The target is a winged helix-turn-helix transcriptional regulator from Pseudomonadota, and the binder is a 68-residue minibinder.

Target sequence: MQQNWCGSSESELAAYRQTVCQALRMLEGKWKIVIIFRLMEAGQPVRFSELARQIDGISQKMLIQQLKSLEQDGLLQRTVYPQVPPRVEYALSEWGWDLSDAVKALIVWEERRPPSV

Starting binder sequence: SLEEKKEKIKEAYLERLEELKKLFEEAGVSEEKRKRFLSPERQFLYFVSFRRGNFEEEFKEVMEEALQ

In silico complex, binder last:
Amino acid sequence: MQQNWCGSSESELAAYRQTVCQALRMLEGKWKIVIIFRLMEAGQPVRFSELARQIDGISQKMLIQQLKSLEQDGLLQRTVYPQVPPRVEYALSEWGWDLSDAVKALIVWEERRPPSV
Amino acid sequence: SLEEKKEKIKEAYLERLEELKKLFEEAGVSEEKRKRFLSPERQFLYFVSFRRGNFEEEFKEVMEEALQ
Repeated sequence: MQQNWCGSSESELAAYRQTVCQALRMLEGKWKIVIIFRLMEAGQPVRFSELARQIDGISQKMLIQQLKSLEQDGLLQRTVYPQVPPRVEYALSEWGWDLSDAVKALIVWEERRPPSV
Repeated sequence: SLEEKKEKIKEAYLERLEELKKLFEEAGVSEEKRKRFLSPERQFLYFVSFRRGNFEEEFKEVMEEALQ
């Protein structure tokens, strides 16, 4: 049998697995998903200092690194307001908001967990 | 102000959430389903859908599932 439900070769099946792995790598680690959830909960731009306060245990250096990674991956937007002192805020991008659909699917899936697992 | 806007949005959301809870009670939704559909995880989803402007669609879907 050479064909599968979505392709004609094993390499095509490997591509689908890689797609999911790539998505998961963008969210890997202790902090990225927590940052995303805090931004979803806020529903509006949030100052750096507020994120640092809301996320227990994260260092300022780590938060900076995580926000840069999420911005580079296109999941959030950074806005600098020209005032004294400058105001820097973070918000989910439209694509970052689309993660709420994936979160919903995971919540629904987990609700169906069989007893004793 | 920003604080006033945040509070009004929160108040509007809470009113809609209470309407959902009331409809569950009026429709006789089981205790098991009420616990599931009013879990912290589900309430988070409702808040997100409210902020995205999708709450009416989420509300309808939830009621349909709850009444199955």

All the structures and binding outcomes described here are computer predictions, and nothing was tested at the bench.

## Variant 1: p.Glu58Tyr

Glu58 sits in the binder's fourth helix, where the starting design, the first incumbent, had it in a salt bridge with the target's Lys104. This substitution swapped a negatively charged side chain for a large aromatic one.

The variant ranked lower than the incumbent, which stayed in place. The model could not place the variant reliably, so no new contacts can be read. One likely cost is charge: Tyr cannot form a salt bridge with Lys104.

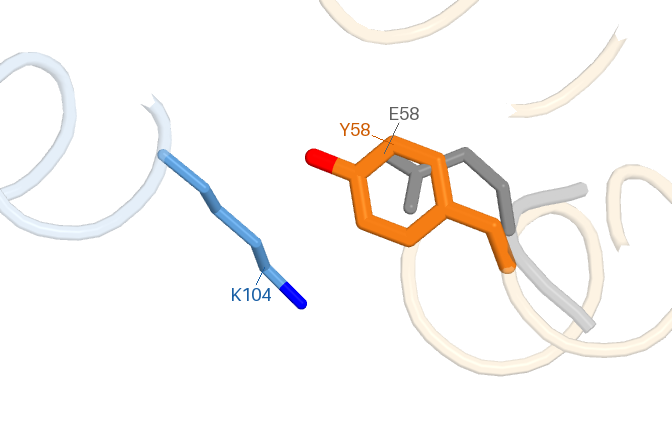
Close-up of p.Glu58Tyr near the target's Lys104, with the old side chain in gray, the new one in orange and the target in blue. Each close-up shows one of several predicted models, with close polar atoms joined by dashes; some don't hold up in repeat predictions, and the text doesn't count them.

## Variant 2: p.Glu41Phe + p.Val48Trp

Both positions are in the binder's third helix. Glu41 rested against the target's Ile107, while Val48 made only slight contact with Met40, Trp97 and Ser100. Each substitution brought in a bulky aromatic side chain.

Predicted affinity decreased, and the incumbent was kept. The variant's pose was too uncertain to show where either ring would go. Crowding is a plausible reason, since both new side chains are larger than the old ones, but the pair cannot be separated.

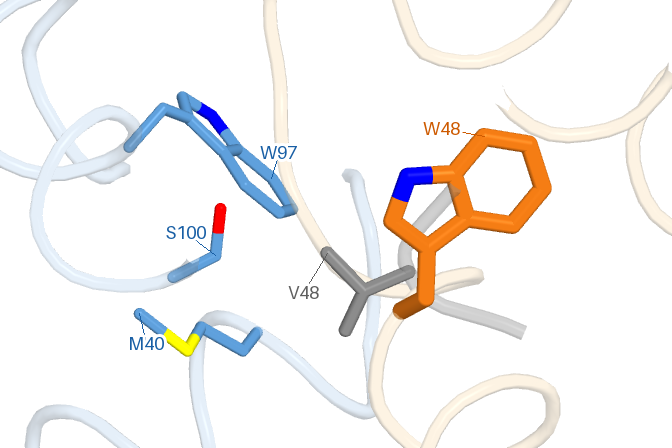
Close-up of p.Val48Trp laid onto the earlier design's pose, with the target's Met40, Trp97 and Ser100.

## Variant 3: p.Leu45Phe

Leu45, also in the third helix, packed against the target's Lys104 and Ile107. The substitution kept the side chain hydrophobic but made it larger and aromatic.

This variant also ranked lower, leaving the incumbent unchanged. Its contacts could not be modelled with confidence. Because both side chains are hydrophobic, size is the likelier problem: Phe may be too big for the space Leu filled.

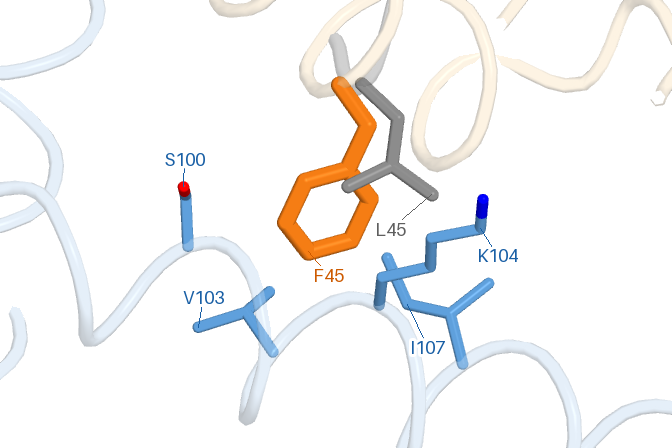
Close-up of p.Leu45Phe laid onto the earlier design's pose, with the target's Ser100, Val103, Lys104 and Ile107.

## Variant 4: p.Arg51Asn

Arg51 lies further along the third helix. Its side chain hydrogen-bonded to the backbone of the target's Gly43, in a loop, and packed on the same residue. Asn is shorter and uncharged, but still polar.

Predicted affinity increased, and the variant became the incumbent. The Asn51 side chain hydrogen-bonded to the backbone of the target's Met40 and Glu41 and still packed on Gly43. Elsewhere, the binder's Lys6 gained a salt bridge with Glu50, Leu45 gained contact with Val103 and Val48 with Met40, while Arg52 lost a hydrogen bond to the backbone of Trp97. A compact polar side chain probably suits this stretch of exposed backbone.

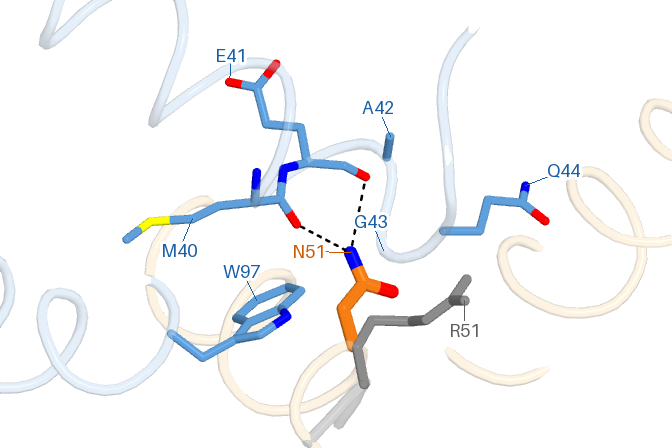
Close-up of p.Arg51Asn with the target's Met40, Glu41, Ala42, Gly43, Gln44 and Trp97.

## Variant 5: p.Phe47Leu

Phe47, in the third helix, packed on the target's Glu41. The substitution replaced its aromatic ring with a smaller aliphatic side chain.

The variant ranked higher and took over as the incumbent. Leu47 still packed on the target's Glu41, but the Lys6 salt bridge with Glu50 and the Leu45 contact with Val103 both disappeared. The listed contacts therefore do not explain the gain. They show only that the smaller side chain can keep the local contact.

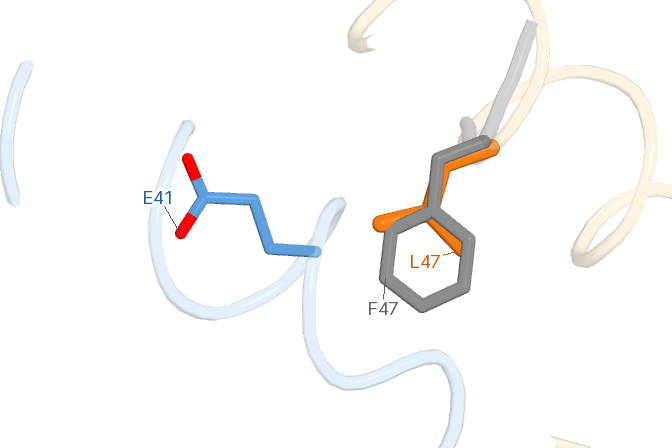
Close-up of p.Phe47Leu beside the target's Glu41.

## Variant 6: p.Phe44Asn

Phe44, in the third helix, packed on three target residues: Phe37, Met40 and Glu41. Asn is smaller and polar.

Predicted affinity decreased, so the incumbent stayed. Asn44 held no lasting contact with the target. The likely reason is that a short polar side chain cannot replace the broad hydrophobic surface Phe offers to Phe37 and Met40.

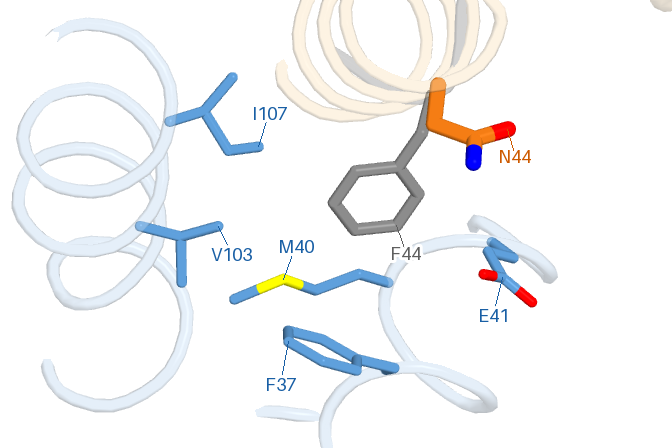
Close-up of p.Phe44Asn with the target's Phe37, Met40, Glu41, Val103 and Ile107.

## Variant 7: p.Asn51Leu

This substitution returned to position 51, where the incumbent's Asn hydrogen-bonded to the backbone of the target's Met40 and Glu41 and packed on Gly43 and Trp97. Leu is similar in size but hydrophobic.

The variant ranked below the incumbent and was not carried forward. Leu51 kept only the packing on Gly43, although Val48 gained contact with Trp97. Leu's side chain cannot hydrogen-bond, which probably accounts for at least part of the loss.

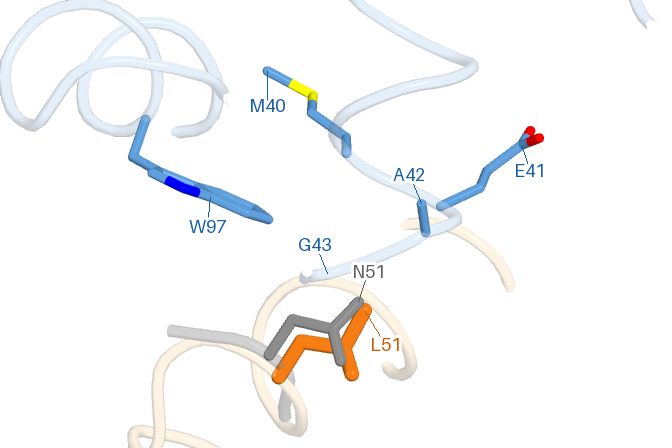
Close-up of p.Asn51Leu with the target's Met40, Glu41, Ala42, Gly43 and Trp97.

## Variant 8: p.Arg42Met

Arg42, near the start of the third helix, formed a salt bridge with the target's Glu111. Met is also long and flexible, but has no charge.

The drop was large: the variant ranked far lower, and the incumbent held. No dependable pose came back, so the replacement contacts are unknown. Losing the positive charge opposite Glu111 is the simplest explanation.

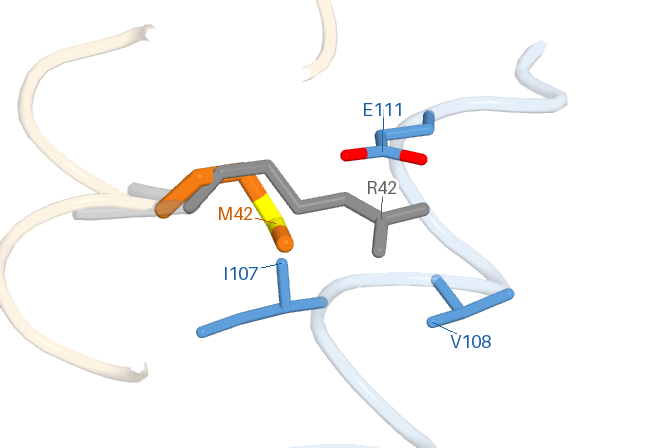
Close-up of p.Arg42Met laid onto the earlier design's pose, with the target's Ile107, Val108 and Glu111.

## Variant 9: p.Arg36Met + p.Leu47Thr

Arg36, in the binder's second helix, lightly touched the target's Glu111. Leu47, in the third, packed on the target's Glu41. One substitution removed a positive charge, and the other exchanged a hydrophobic side chain for a smaller, more polar one.

Predicted affinity decreased sharply, and the incumbent remained. The pose was again unreliable. Lost charge at 36 and lost hydrophobic surface at 47 could each have contributed, but this pair cannot show which mattered more.

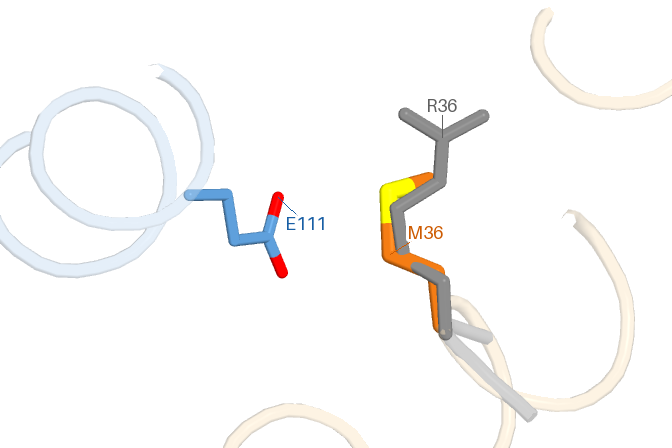
Close-up of p.Arg36Met near the target's Glu111.

## Variant 10: p.Ala27Glu + p.Glu58Tyr

Ala27, in the first helix, had no steady contact with the target. Glu58 still formed its salt bridge with Lys104, and here the Tyr substitution was tried again in the newer background.

The variant ranked about level with the incumbent, which was retained. Glu27 made no steady contact, while Tyr58 packed on Lys104. That packing may have offset the lost salt bridge, so the charge at 58 looks useful but not strictly required. Both the background and the companion substitution differ from the first attempt.

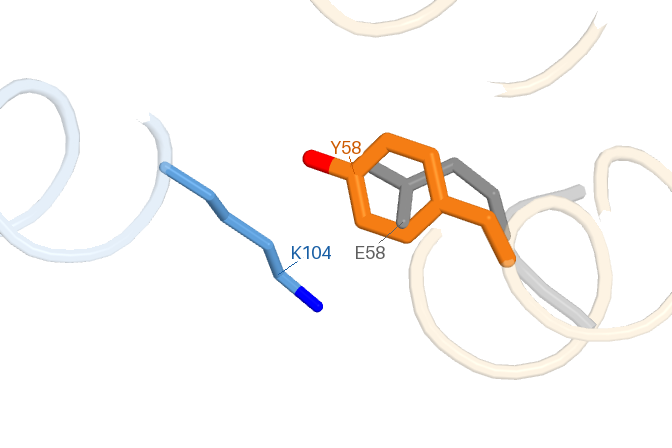
Close-up of p.Glu58Tyr in the newer background, with the target's Lys104.

## Variant 11: p.Glu41Tyr + p.Leu45Gln

The binder's Glu41 touched Ile107 only lightly, whereas Leu45 packed on Lys104 and Ile107. The first substitution added a large aromatic side chain, and the second made a hydrophobic position polar.

This pair ranked far lower, and the incumbent was unchanged. Its contacts could not be resolved. Gln is a poor hydrophobic partner for Ile107, which may explain part of the fall, but Tyr41 could also be to blame.

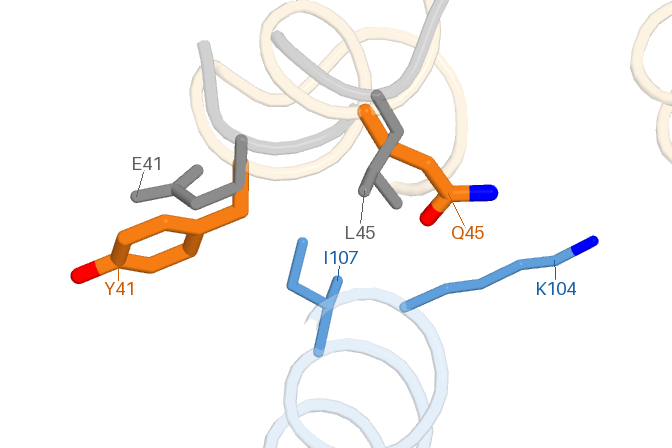
Close-up of p.Glu41Tyr and p.Leu45Gln with the target's Lys104 and Ile107.

## Variant 12: p.Leu14Lys + p.Glu41Ser

Leu14, in the first helix, had no steady contact with the target. Glu41 still brushed Ile107. The substitutions placed a positive charge at 14 and a small, uncharged side chain at 41.

Predicted affinity increased, and both substitutions passed into the new incumbent. Lys14 still made no steady contact, while Ser41 packed more firmly on Ile107. That contact is a possible contributor, but the pair does not reveal which change helped.

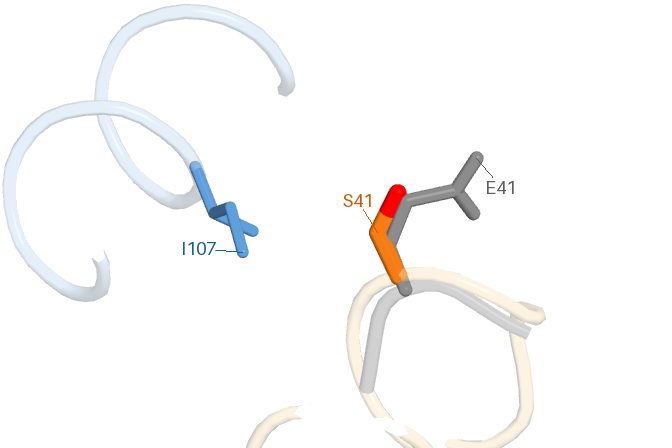
Close-up of p.Glu41Ser beside the target's Ile107.

## Variant 13: p.Leu45Ala

Leu45 was still packed on Lys104 and Ile107. Ala keeps the hydrophobic character but removes most of the side chain.

The variant ranked lower, and the incumbent stayed. Ala45 only grazed Ile107, and Phe44 lost its contact with Met40, although Glu58 now packed on Lys104. Ala is probably too short to fill the space.

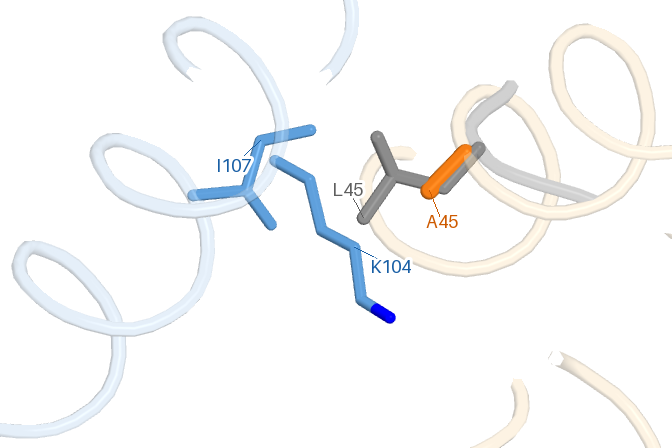
Close-up of p.Leu45Ala with the target's Lys104 and Ile107.

## Variant 14: p.Ser41Glu + p.Ser49Ala

Ser41 packed on Ile107, and Ser49, in the same helix, had no steady target contact. One substitution restored the original Glu at 41, and the other removed a hydroxyl at 49.

There was little to separate this variant from the incumbent, which was kept. Glu41 also packed on Ile107, and Ala49 remained without steady contact. The similar contacts fit the similar ranking, and they leave open whether Ser41 had contributed to the earlier gain.

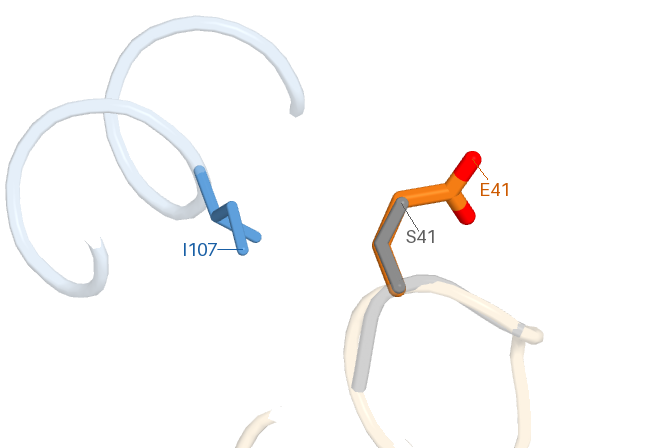
Close-up of p.Ser41Glu beside the target's Ile107.

## Variant 15: p.Leu2Pro + p.Phe50Ile

Leu2, near the start of the first helix, and Phe50, in the third, both lacked steady contact with the target. The substitutions introduced a rigid Pro and a smaller aliphatic side chain.

The variant ranked higher and became the incumbent with both changes. The backbone of Pro2 hydrogen-bonded to the target's Gln44, and Ile9 gained packing on Gly43, while Lys6 lost its contact with Gln44. Ile50 still touched nothing steadily. The new hydrogen bond may have helped, but credit cannot be divided between the two substitutions.

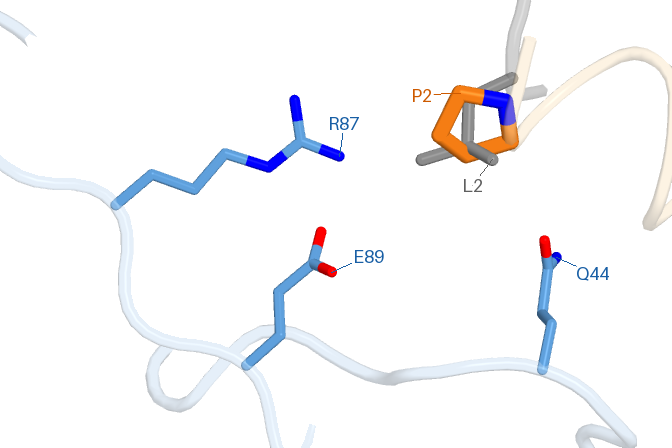
Close-up of p.Leu2Pro with the target's Gln44, Arg87 and Glu89.

## Variant 16: p.Ser39Ala

Ser39 lies in the loop before the third helix and made slight contact with Glu111. Ala is similar in size but lacks the hydroxyl.

Predicted affinity decreased by a wide margin, so the incumbent stood. The variant could not be placed confidently. Losing the hydroxyl is the only chemical change of note, yet so light a contact does not explain so large a drop.

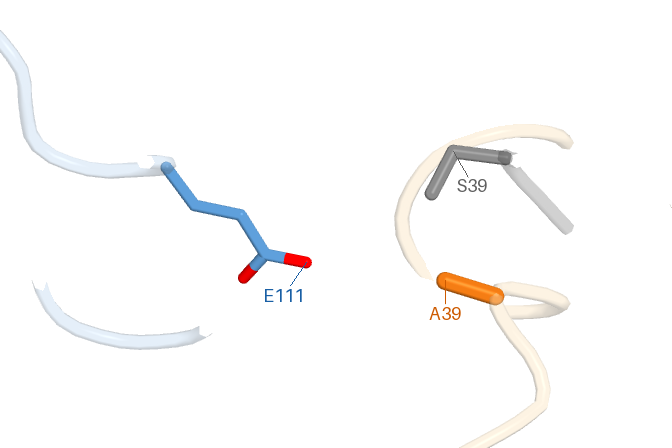
Close-up of p.Ser39Ala laid onto the earlier design's pose, with the target's Glu111.

## What this target wants from a binder

The best design overall was the incumbent from p.Leu2Pro + p.Phe50Ile, which also carried p.Arg51Asn, p.Phe47Leu, p.Leu14Lys and p.Glu41Ser. It ranked far higher than the starting design.

Best binder sequence: SPEEKKEKIKEAYKERLEELKKLFEEAGVSEEKRKRFLSPSRQFLYLVSINRGNFEEEFKEVMEEALQ

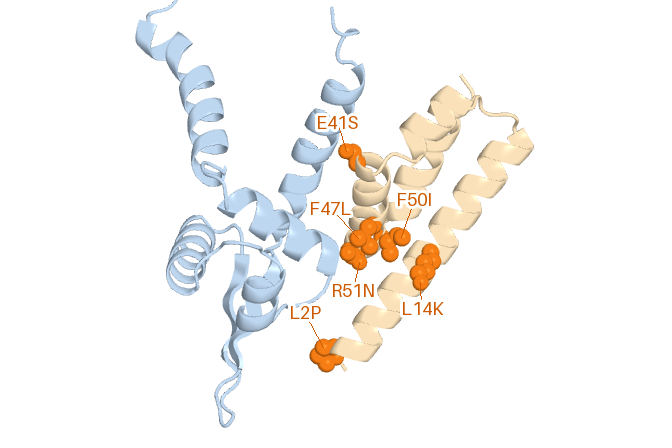
The whole complex, with the target in pale blue, the binder in pale orange and the side chains that differ from the start shown as orange spheres.

The binder's third helix carries most of the modelled interface. At its center, the predictions favor Leu at 45 against Lys104 and Ile107: Phe and Ala both ranked lower, as did Gln alongside another change. Phe44 should keep its hydrophobic surface on Phe37 and Met40, since Asn lost that contact. Leu did better than Phe at 47.

Near the target's Gly43 loop, position 51 favors a compact side chain that can hydrogen-bond to backbone; Asn outranked both Arg and Leu. Arg52, never varied, was modelled in salt bridges with Asp98 and Asp101.

Toward Glu111, the predictions strongly favor a positive charge at 42. Arg36 may help too, though it was tested only in a pair. Ser39 is best left alone, even without a clear reason.

Opposite Lys104, a negative charge at 58 is the safer choice, although Tyr held level in one background. Glu61, also untested, was modelled in a salt bridge with the same Lys. Position 41 accepted Ser or Glu about equally, while both variants with an aromatic there ranked lower, each alongside another change.

In short, the predictions favor a well-fitted hydrophobic center flanked by matched charges. They count against oversized or shortened side chains at 45, polar ones at 44, and the loss of charge facing Glu111.